# A nanobody against the helical face of L-rhamnose mutarotase

The nanobody covers a mostly helical surface of its target, L-rhamnose mutarotase from Phaeobacter sp. HF9A. Two helices present charged and polar side chains around a few aliphatic ones, and neighboring loops contribute tryptophans and a lysine.

Target sequence: MIQRVGRVIGIKPEGIARYKELHSKPWPEIIERLKERNIQNFSIFLREPENLLFSYWEYTGSDYEADFARNSEDQQSKEWWNITSSLQSPLDSKAKDDWWSPMEQVFFQE

Starting nanobody: QVQLQESGGGLVQAGGSLRLSCAASGSISSLSVMGWYRQAPGKQREFVAISAKRYIFYAGSVKGRFTISRDNAKNTVYLQMNSLEPEDTAVYYCNVFYNRRDYWGQGTQVTVSA

Structure prediction before any mutation:
């Protein structure tokens, strides 16, 4: 069963141009890690002037927690996520341990 | 825990050069994103440059004139600023980001006179 994940986070205004450039040519290792995590149809949307990023992806695996825990150990992935995270600004309303904030899916149509 | 101290600011005439240094008081991971930001009076803080292990990026307004570098043995990041313009006048801040935490220096004033 496909799980559909939506999340939101702020982006630092001074980081918008850099964030777009990074994602126009993502590192091949990052694309490989998404596939290894059983992630497909990964999209990120930017809303200005509110400076919000909305991400959507689909998970096709069978053990979500194991897939996400395993992928955090690769040095190149860590460097990429540190760079992209340095440009983001978590919401004031975020849960204590969250970086991106989860969104509830309220509608889906195949 | 990282403390950052900038130095090298000052007054320079347009067309001149300055080199900023930012020394860290603790160990800096090679995975840290290190950078320089600046803020002119009454303006929003703006990005100048970042350096990570595999990646360097500059703001368009400084590309070709400024060069970021780091010396991990000295826990120091540098900003070489050439061909300075009055519009470069600002307080320059060093930043280190790692493990979801930003560390900021207190800033160093750069003033470029016409």
């Amino acid at each position: 069963m496909i799980q559909r994940v939506g999340r939101v986070i702020g982006i630092k205004p001074e980081g918008i141009a850099r964030y777009k450039e990074l994602h126009s040519k993502p590192w091949p290792e990052i694309i490989e890690r998404l596939k290894e995590r059983n992630i497909q149809n990964f999209s990120i949307f930017l809303r200005e002037p509110e400076n919000l990023l909305f991400s959507y992806w689909e998970y096709t695996g069978s053990d979500y927690e194991a897939d996400f825990a395993r992928n955090s150990e690769d040095q190149q992935s860590k460097e990429w996520w540190n760079i992209t995270s340095s440009l983001q600004s978590p919401l004031d309303s975020k849960a204590k341990d969250d970086w991106w904030s989860p969104m509830e899916q309220v509608f889906f149509q195949e | 825990q990282v403390q950052l101290q900038e130095s090298g600011g000052g007054l320079v005439q347009a067309g001149g050069s300055l080199r900023l240094s930012c020394a860290a008081s603790g160990s800096i991971s090679s995975l840290s994103v290190m950078g320089w930001y600046r803020q002119a009076p009454g303006k929003q803080r703006e990005f100048v440059a970042i350096s990570a292990k595999r990646y360097i990026f500059y703001a368009g307004s400084v590309k070709g004139r400024f060069t970021i570098s780091r010396d991990n043995a000295k826990n120091t990041v540098y900003l070489q600023m050439n061909s300075l313009e009055p519009e470069d006048t600002a307080v320059y801040y060093c930043n280190v980001f790692y493990n979801r935490r930003d560390y900021w220096g207190q800033g160093t004033q750069v003033t470029v006179s016409a």

All structures and binding changes here are computed predictions, with nothing measured in the lab. Numbering is sequential along each chain and follows no antibody scheme. Each trial mutates the parent, the best nanobody so far.

## Trial 1: Ile50Tyr/Lys53Asp

In CDR2, Ile50 rests against target Arg18, while Lys53 contacts target Glu79 through packing and a backbone hydrogen bond. With both replaced, predicted binding is weaker, and the parent stays. The variant has no reliable pose, and added bulk cannot be separated from placing an acid near Glu79.

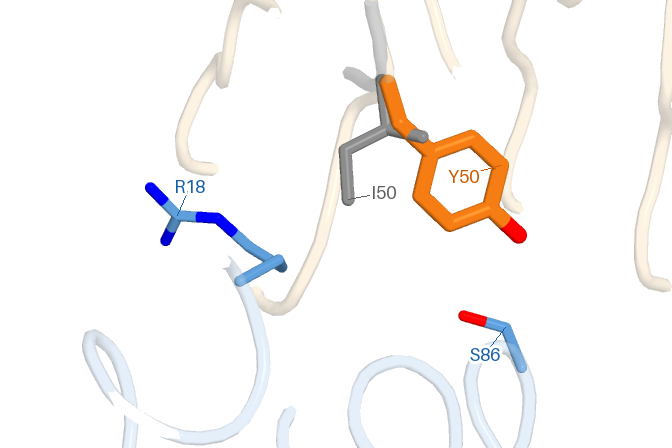
Ile50Tyr overlaid on the parent's pose near target Arg18 and Ser86, with the old side chain gray, the new one orange and target residues blue. The close-ups each come from a single predicted structure, whose polar contacts are dashed; the text counts only contacts that most of the models share.

## Trial 2: Arg54Thr

Arg54 of CDR2 lies against target Trp27, forms a salt bridge with Glu29 and has a backbone hydrogen bond to Glu79. The mutation is predicted to be advantageous and is carried forward. Threonine keeps the backbone bond and adds its own to Glu79, suggesting that a short hydroxyl beside this carboxylate outweighs arginine's more distant contacts. Binder Tyr58 also gains a backbone bond to target Arg18, while binder Ile50 leaves Arg18 and Phe97 leaves target Asn82.

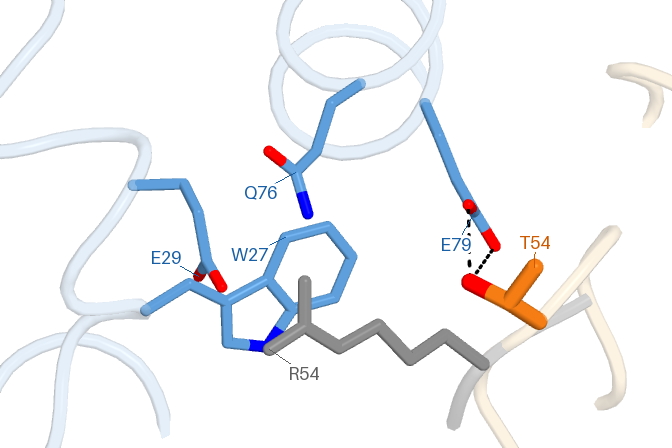
Arg54Thr with target Trp27, Glu29 and Glu79.

## Trial 3: Asp102Arg

Asp102 in CDR3 forms a salt bridge with target Lys12. Reversing its charge is predicted to be tolerated, but brings no gain and is not kept. Arginine sits near the like-charged lysine yet hydrogen bonds to the backbone of target Ser86, which may compensate.

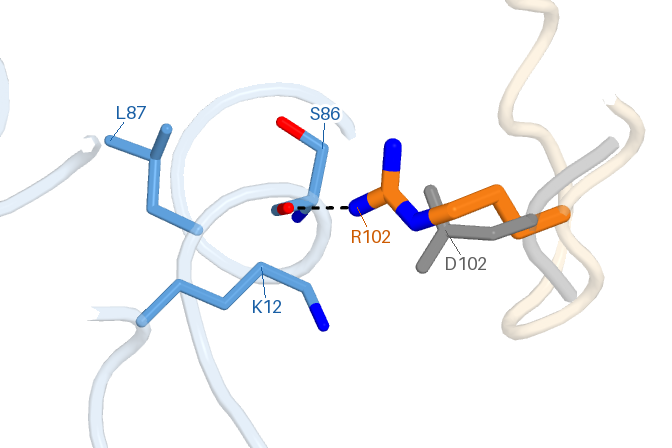
Asp102Arg beside target Lys12 and Ser86.

## Trial 4: Arg100Ile

Arg100 of CDR3 leans on target Trp99 and hydrogen bonds to the backbone of target Asp97. Isoleucine weakens predicted binding, so arginine stays. No dependable pose emerges, but a short hydrocarbon cannot supply that bond, a plausible cost.

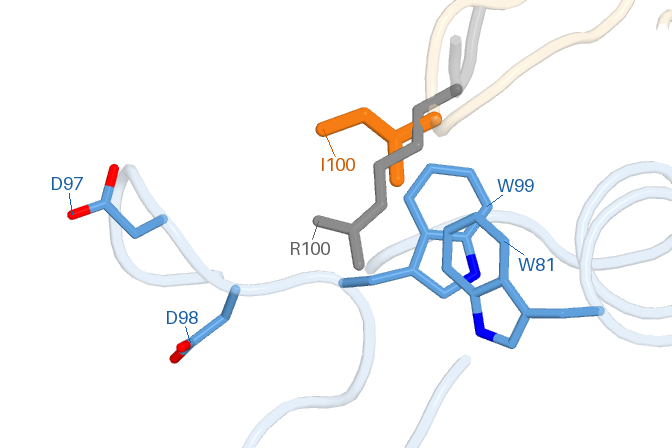
Arg100Ile near target Asp97 and Trp99.

## Trial 5: Val33Phe/Tyr58Phe

Val33 of CDR1 nestles among target Asn82, Ile83 and Ser86, and Tyr58 of CDR2 has its backbone bond to Arg18. The pair is predicted to be severely damaging and is dropped. The docking is uncertain. Crowding at position 33 seems likelier than trouble from losing tyrosine's hydroxyl, though neither mutation is isolated.

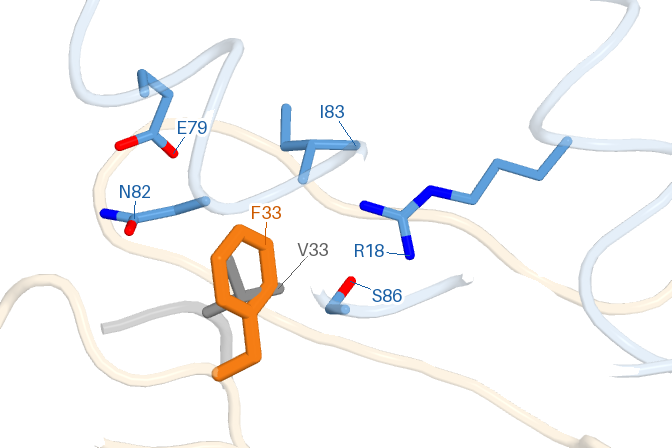
Val33Phe among target Asn82, Ile83 and Ser86.

## Trial 6: Leu31Lys/Thr54Val

Leu31 of CDR1 touches target Lys78 and Glu79 and has a backbone bond to Asn82, while Thr54 hydrogen bonds to Glu79. Predicted binding is weaker, leaving the parent in place. There is no trustworthy pose, but repulsion from Lys78 and loss of the threonine hydroxyl are both candidates.

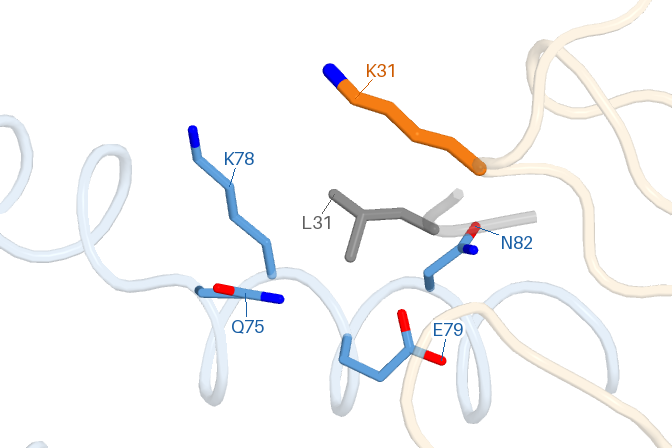
Leu31Lys with target Lys78, Glu79 and Asn82.

## Trial 7: Val33His

Here Val33, against target Asn82, Ile83 and Ser86, changes alone. Histidine gives much weaker predicted binding and is discarded. The complex cannot be placed with confidence; a polar ring probably fits poorly in a space suited to valine.

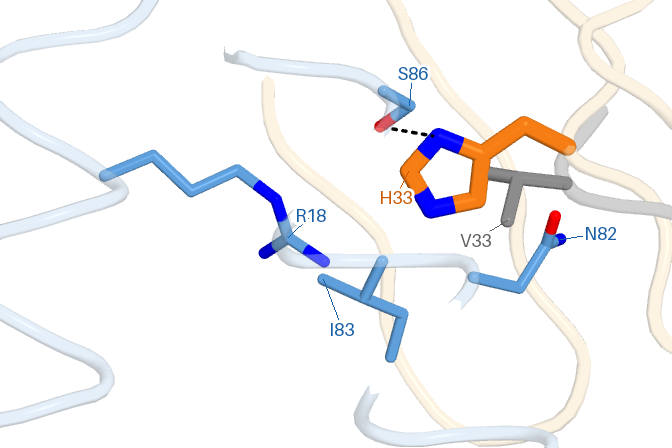
Val33His facing target Asn82, Ile83 and Ser86.

## Trial 8: Phe57Tyr

The ring of Phe57 in CDR2 lies along target Arg18 and Glu21. Predicted binding is essentially unchanged, and the parent stands. Tyrosine retains the packing and adds a hydrogen bond to Glu21, but binder Tyr58 loses its bond to Arg18, perhaps an even trade.

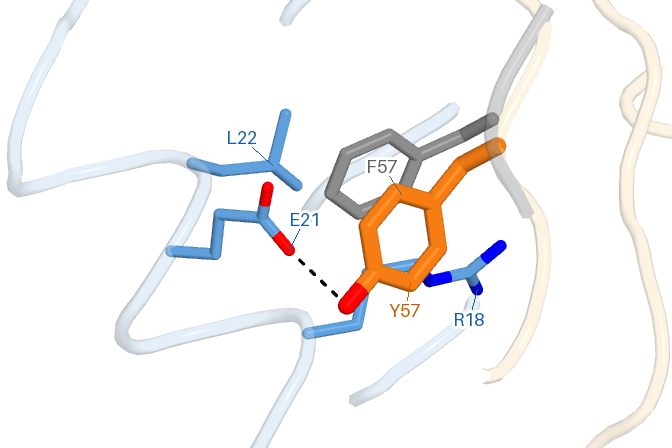
Phe57Tyr alongside target Arg18 and Glu21.

## Trial 9: Ala52Thr

Ala52 of CDR2 sits against target Glu79 and Ile83. Threonine is predicted to be highly damaging, so alanine remains. Although no reliable pose shows it, a branched side chain may hold the loop away from the helix, disturbing its bonds to Glu79.

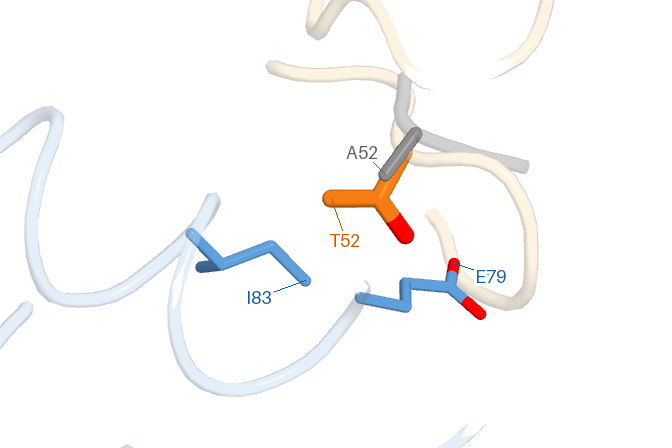
Ala52Thr overlaid on the parent's pose at target Glu79 and Ile83.

## Trial 10: Phe57Gly

This mutation removes the ring that contacts target Arg18 and Glu21. Predicted binding is stronger, and the variant becomes the parent. Glycine only grazes Arg18, but binder Tyr55 gains a hydrogen bond to it. Removing the ring may let the arginine or the loop settle into a better position.

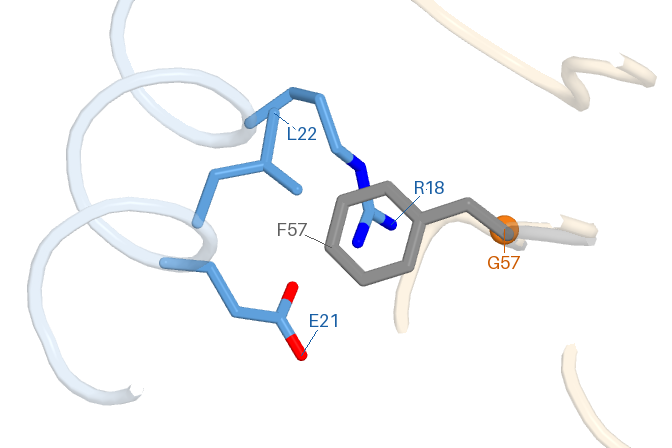
Phe57Gly near target Arg18, Glu21 and Leu22.

## Trial 11: Tyr55Leu

Tyr55 of CDR2 now hydrogen bonds to target Arg18, fits against Leu22, Trp27 and Ile83, and has a backbone bond to Glu79. With leucine, predicted binding is far weaker, and tyrosine stays. Only the Trp27 contact survives, and binder Tyr58 loses its bond to Arg18. Leucine apparently cannot span the two helices.

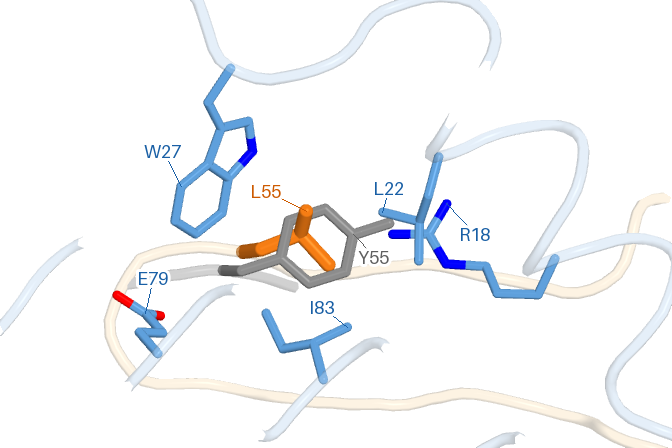
Tyr55Leu amid target Arg18, Leu22, Trp27 and Ile83.

## Trial 12: Leu31Val/Thr54Ile

In this parent, Leu31 has a backbone bond to target Asn82, and Thr54 both touches and hydrogen bonds to Glu79. The combination is predicted to be very damaging and is set aside. Its pose is unresolved. As in trial 6, the hydroxyl at 54 disappears, but position 31 again changes too, so the cause remains ambiguous.

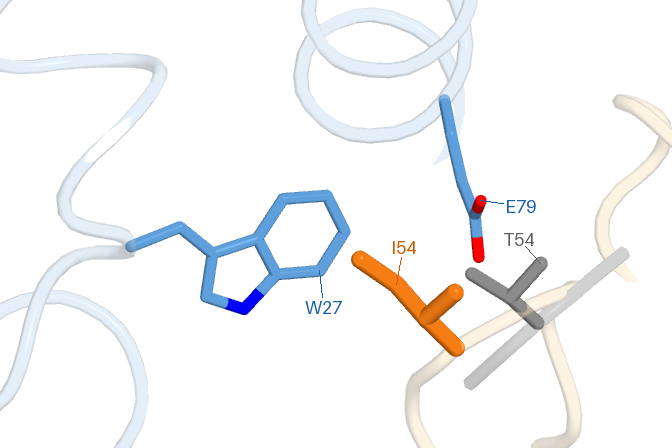
Thr54Ile with target Trp27 and Glu79.

## Trial 13: Tyr55Met

Methionine replaces the tyrosine that links target Arg18, Leu22, Trp27, Glu79 and Ile83. Predicted binding weakens sharply, and the parent is retained. Methionine reaches Arg18 and Ile83 but makes neither hydrogen bond, and binder Tyr58 again loses its bond. Flexibility seems a poor substitute for a broad ring tipped with a hydroxyl.

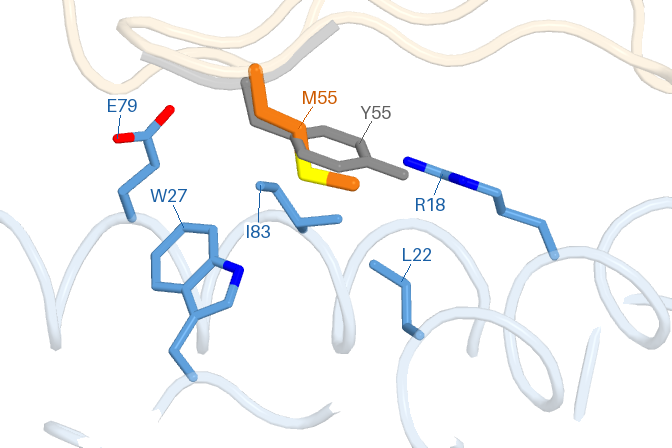
Tyr55Met amid target Arg18, Leu22, Trp27 and Ile83.

## Trial 14: Tyr55Glu/Arg100Ser

Tyr55 bridges the target's helices, and Arg100 rests on target Trp99. Replacing both makes predicted binding much weaker, so neither mutation is kept. No credible pose results. Both positions have suffered from single mutations, and lost packing at either could contribute.

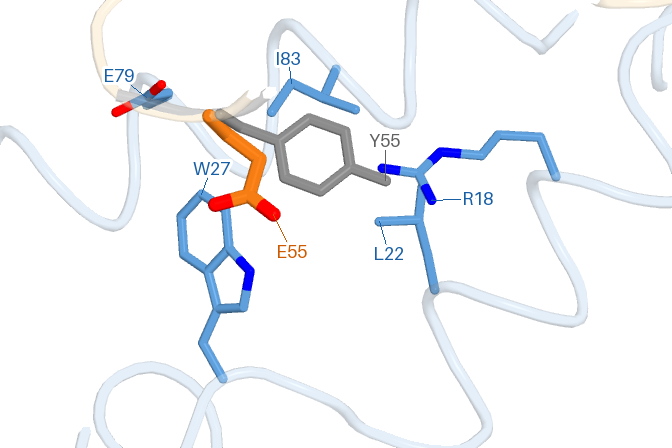
Tyr55Glu with target Arg18, Trp27, Glu79 and Ile83.

## Trial 15: Val33Ala/Phe97Tyr

Val33 contacts target Asn82, Ile83 and Ser86, while Phe97 of CDR3 meets target Ser85, Ser86 and Trp99. This pair is predicted to be severely damaging and goes no further. The pose is uncertain. Alanine might leave a cavity, or the new hydroxyl might lack room or a partner.

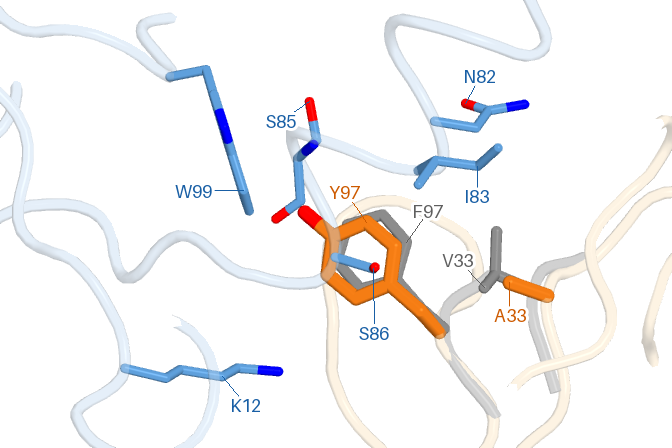
Val33Ala/Phe97Tyr overlaid on the parent's pose near target Asn82, Ile83, Ser86 and Trp99.

## Trial 16: Asn99Asp/Asp102Glu

In the parent's CDR3, Asn99 has no persistent target contact, and Asp102 pairs with target Lys12. Together the mutations strengthen predicted binding, and both are carried forward. Asp99 makes a backbone bond to target Asn82, and Glu102 keeps the salt bridge. Binder Phe97 and Tyr98 gain contact with Asn82, although Leu31 loses its bond there. CDR3 may be settling closer to the helix, but neither mutation can be credited alone.

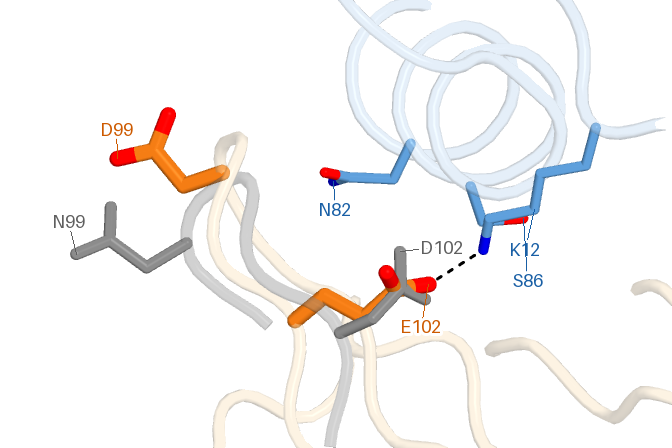
Asn99Asp/Asp102Glu with target Lys12, Asn82 and Ser86.

## Trial 17: Val33Ile

Isoleucine adds one carbon to the valine seated against target Asn82, Ile83 and Ser86. Predicted binding is weaker, and valine stays. Ile33 loses the Ser86 contact, and binder Lys53 no longer packs against target Glu79, suggesting that even a little extra bulk shifts the fit.

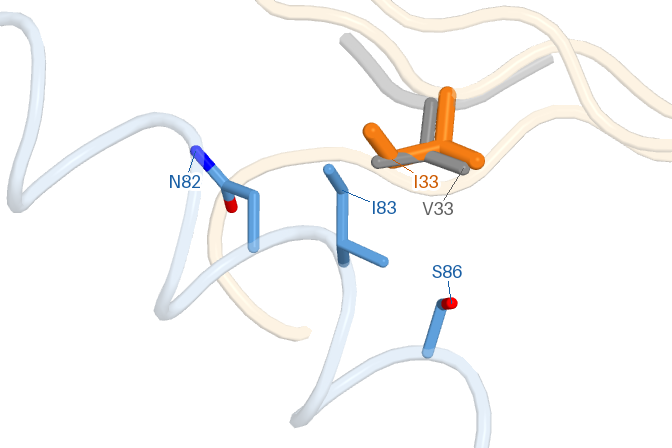
Val33Ile beside target Asn82, Ile83 and Ser86.

## The final design

The best design carries Arg54Thr/Phe57Gly/Asn99Asp/Asp102Glu. Its interface is confidently modelled, and its predicted binding is much stronger than that of the starting nanobody.

Final sequence: QVQLQESGGGLVQAGGSLRLSCAASGSISSLSVMGWYRQAPGKQREFVAISAKTYIGYAGSVKGRFTISRDNAKNTVYLQMNSLEPEDTAVYYCNVFYDRREYWGQGTQVTVSA

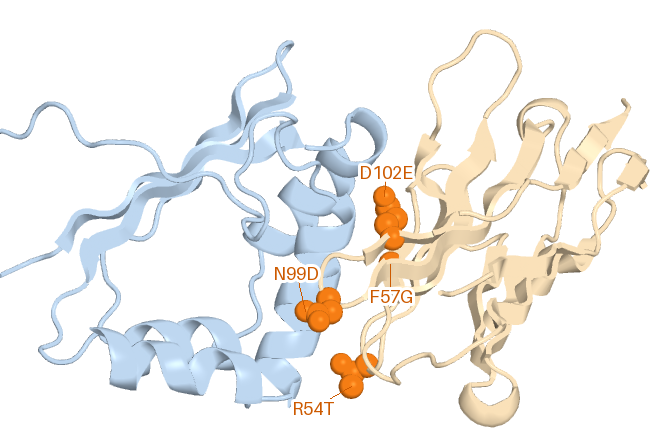
The final complex, with the target pale blue, the nanobody pale orange and side chains that differ from the start as orange spheres.

## What this target wants

The predictions favor a CDR2 fitted closely around target Glu79, with backbone hydrogen bonds from binder positions 53 to 55, a short hydroxyl side chain at 54 and a small alanine at 52. Tyrosine at 55 ties target Arg18 to the hydrophobic Leu22, Trp27 and Ile83. Glycine is preferred to an aromatic ring at 57, and valine at 33 suits the helix around target Ile83.

In CDR3, the favored design sets Phe97 and Arg100 against target Trp99, with the arginine also bonding to the target backbone. Aspartate at 99 and glutamate at 102 are favored as a pair, engaging target Asn82 and Lys12, although the salt bridge appears replaceable.

The changes to avoid are extra bulk at binder positions 33 and 52, nonaromatic replacements for Tyr55, and a short hydrophobe in place of Arg100. Removing the hydroxyl at 54 also looks unfavorable, though that evidence comes only from paired mutations.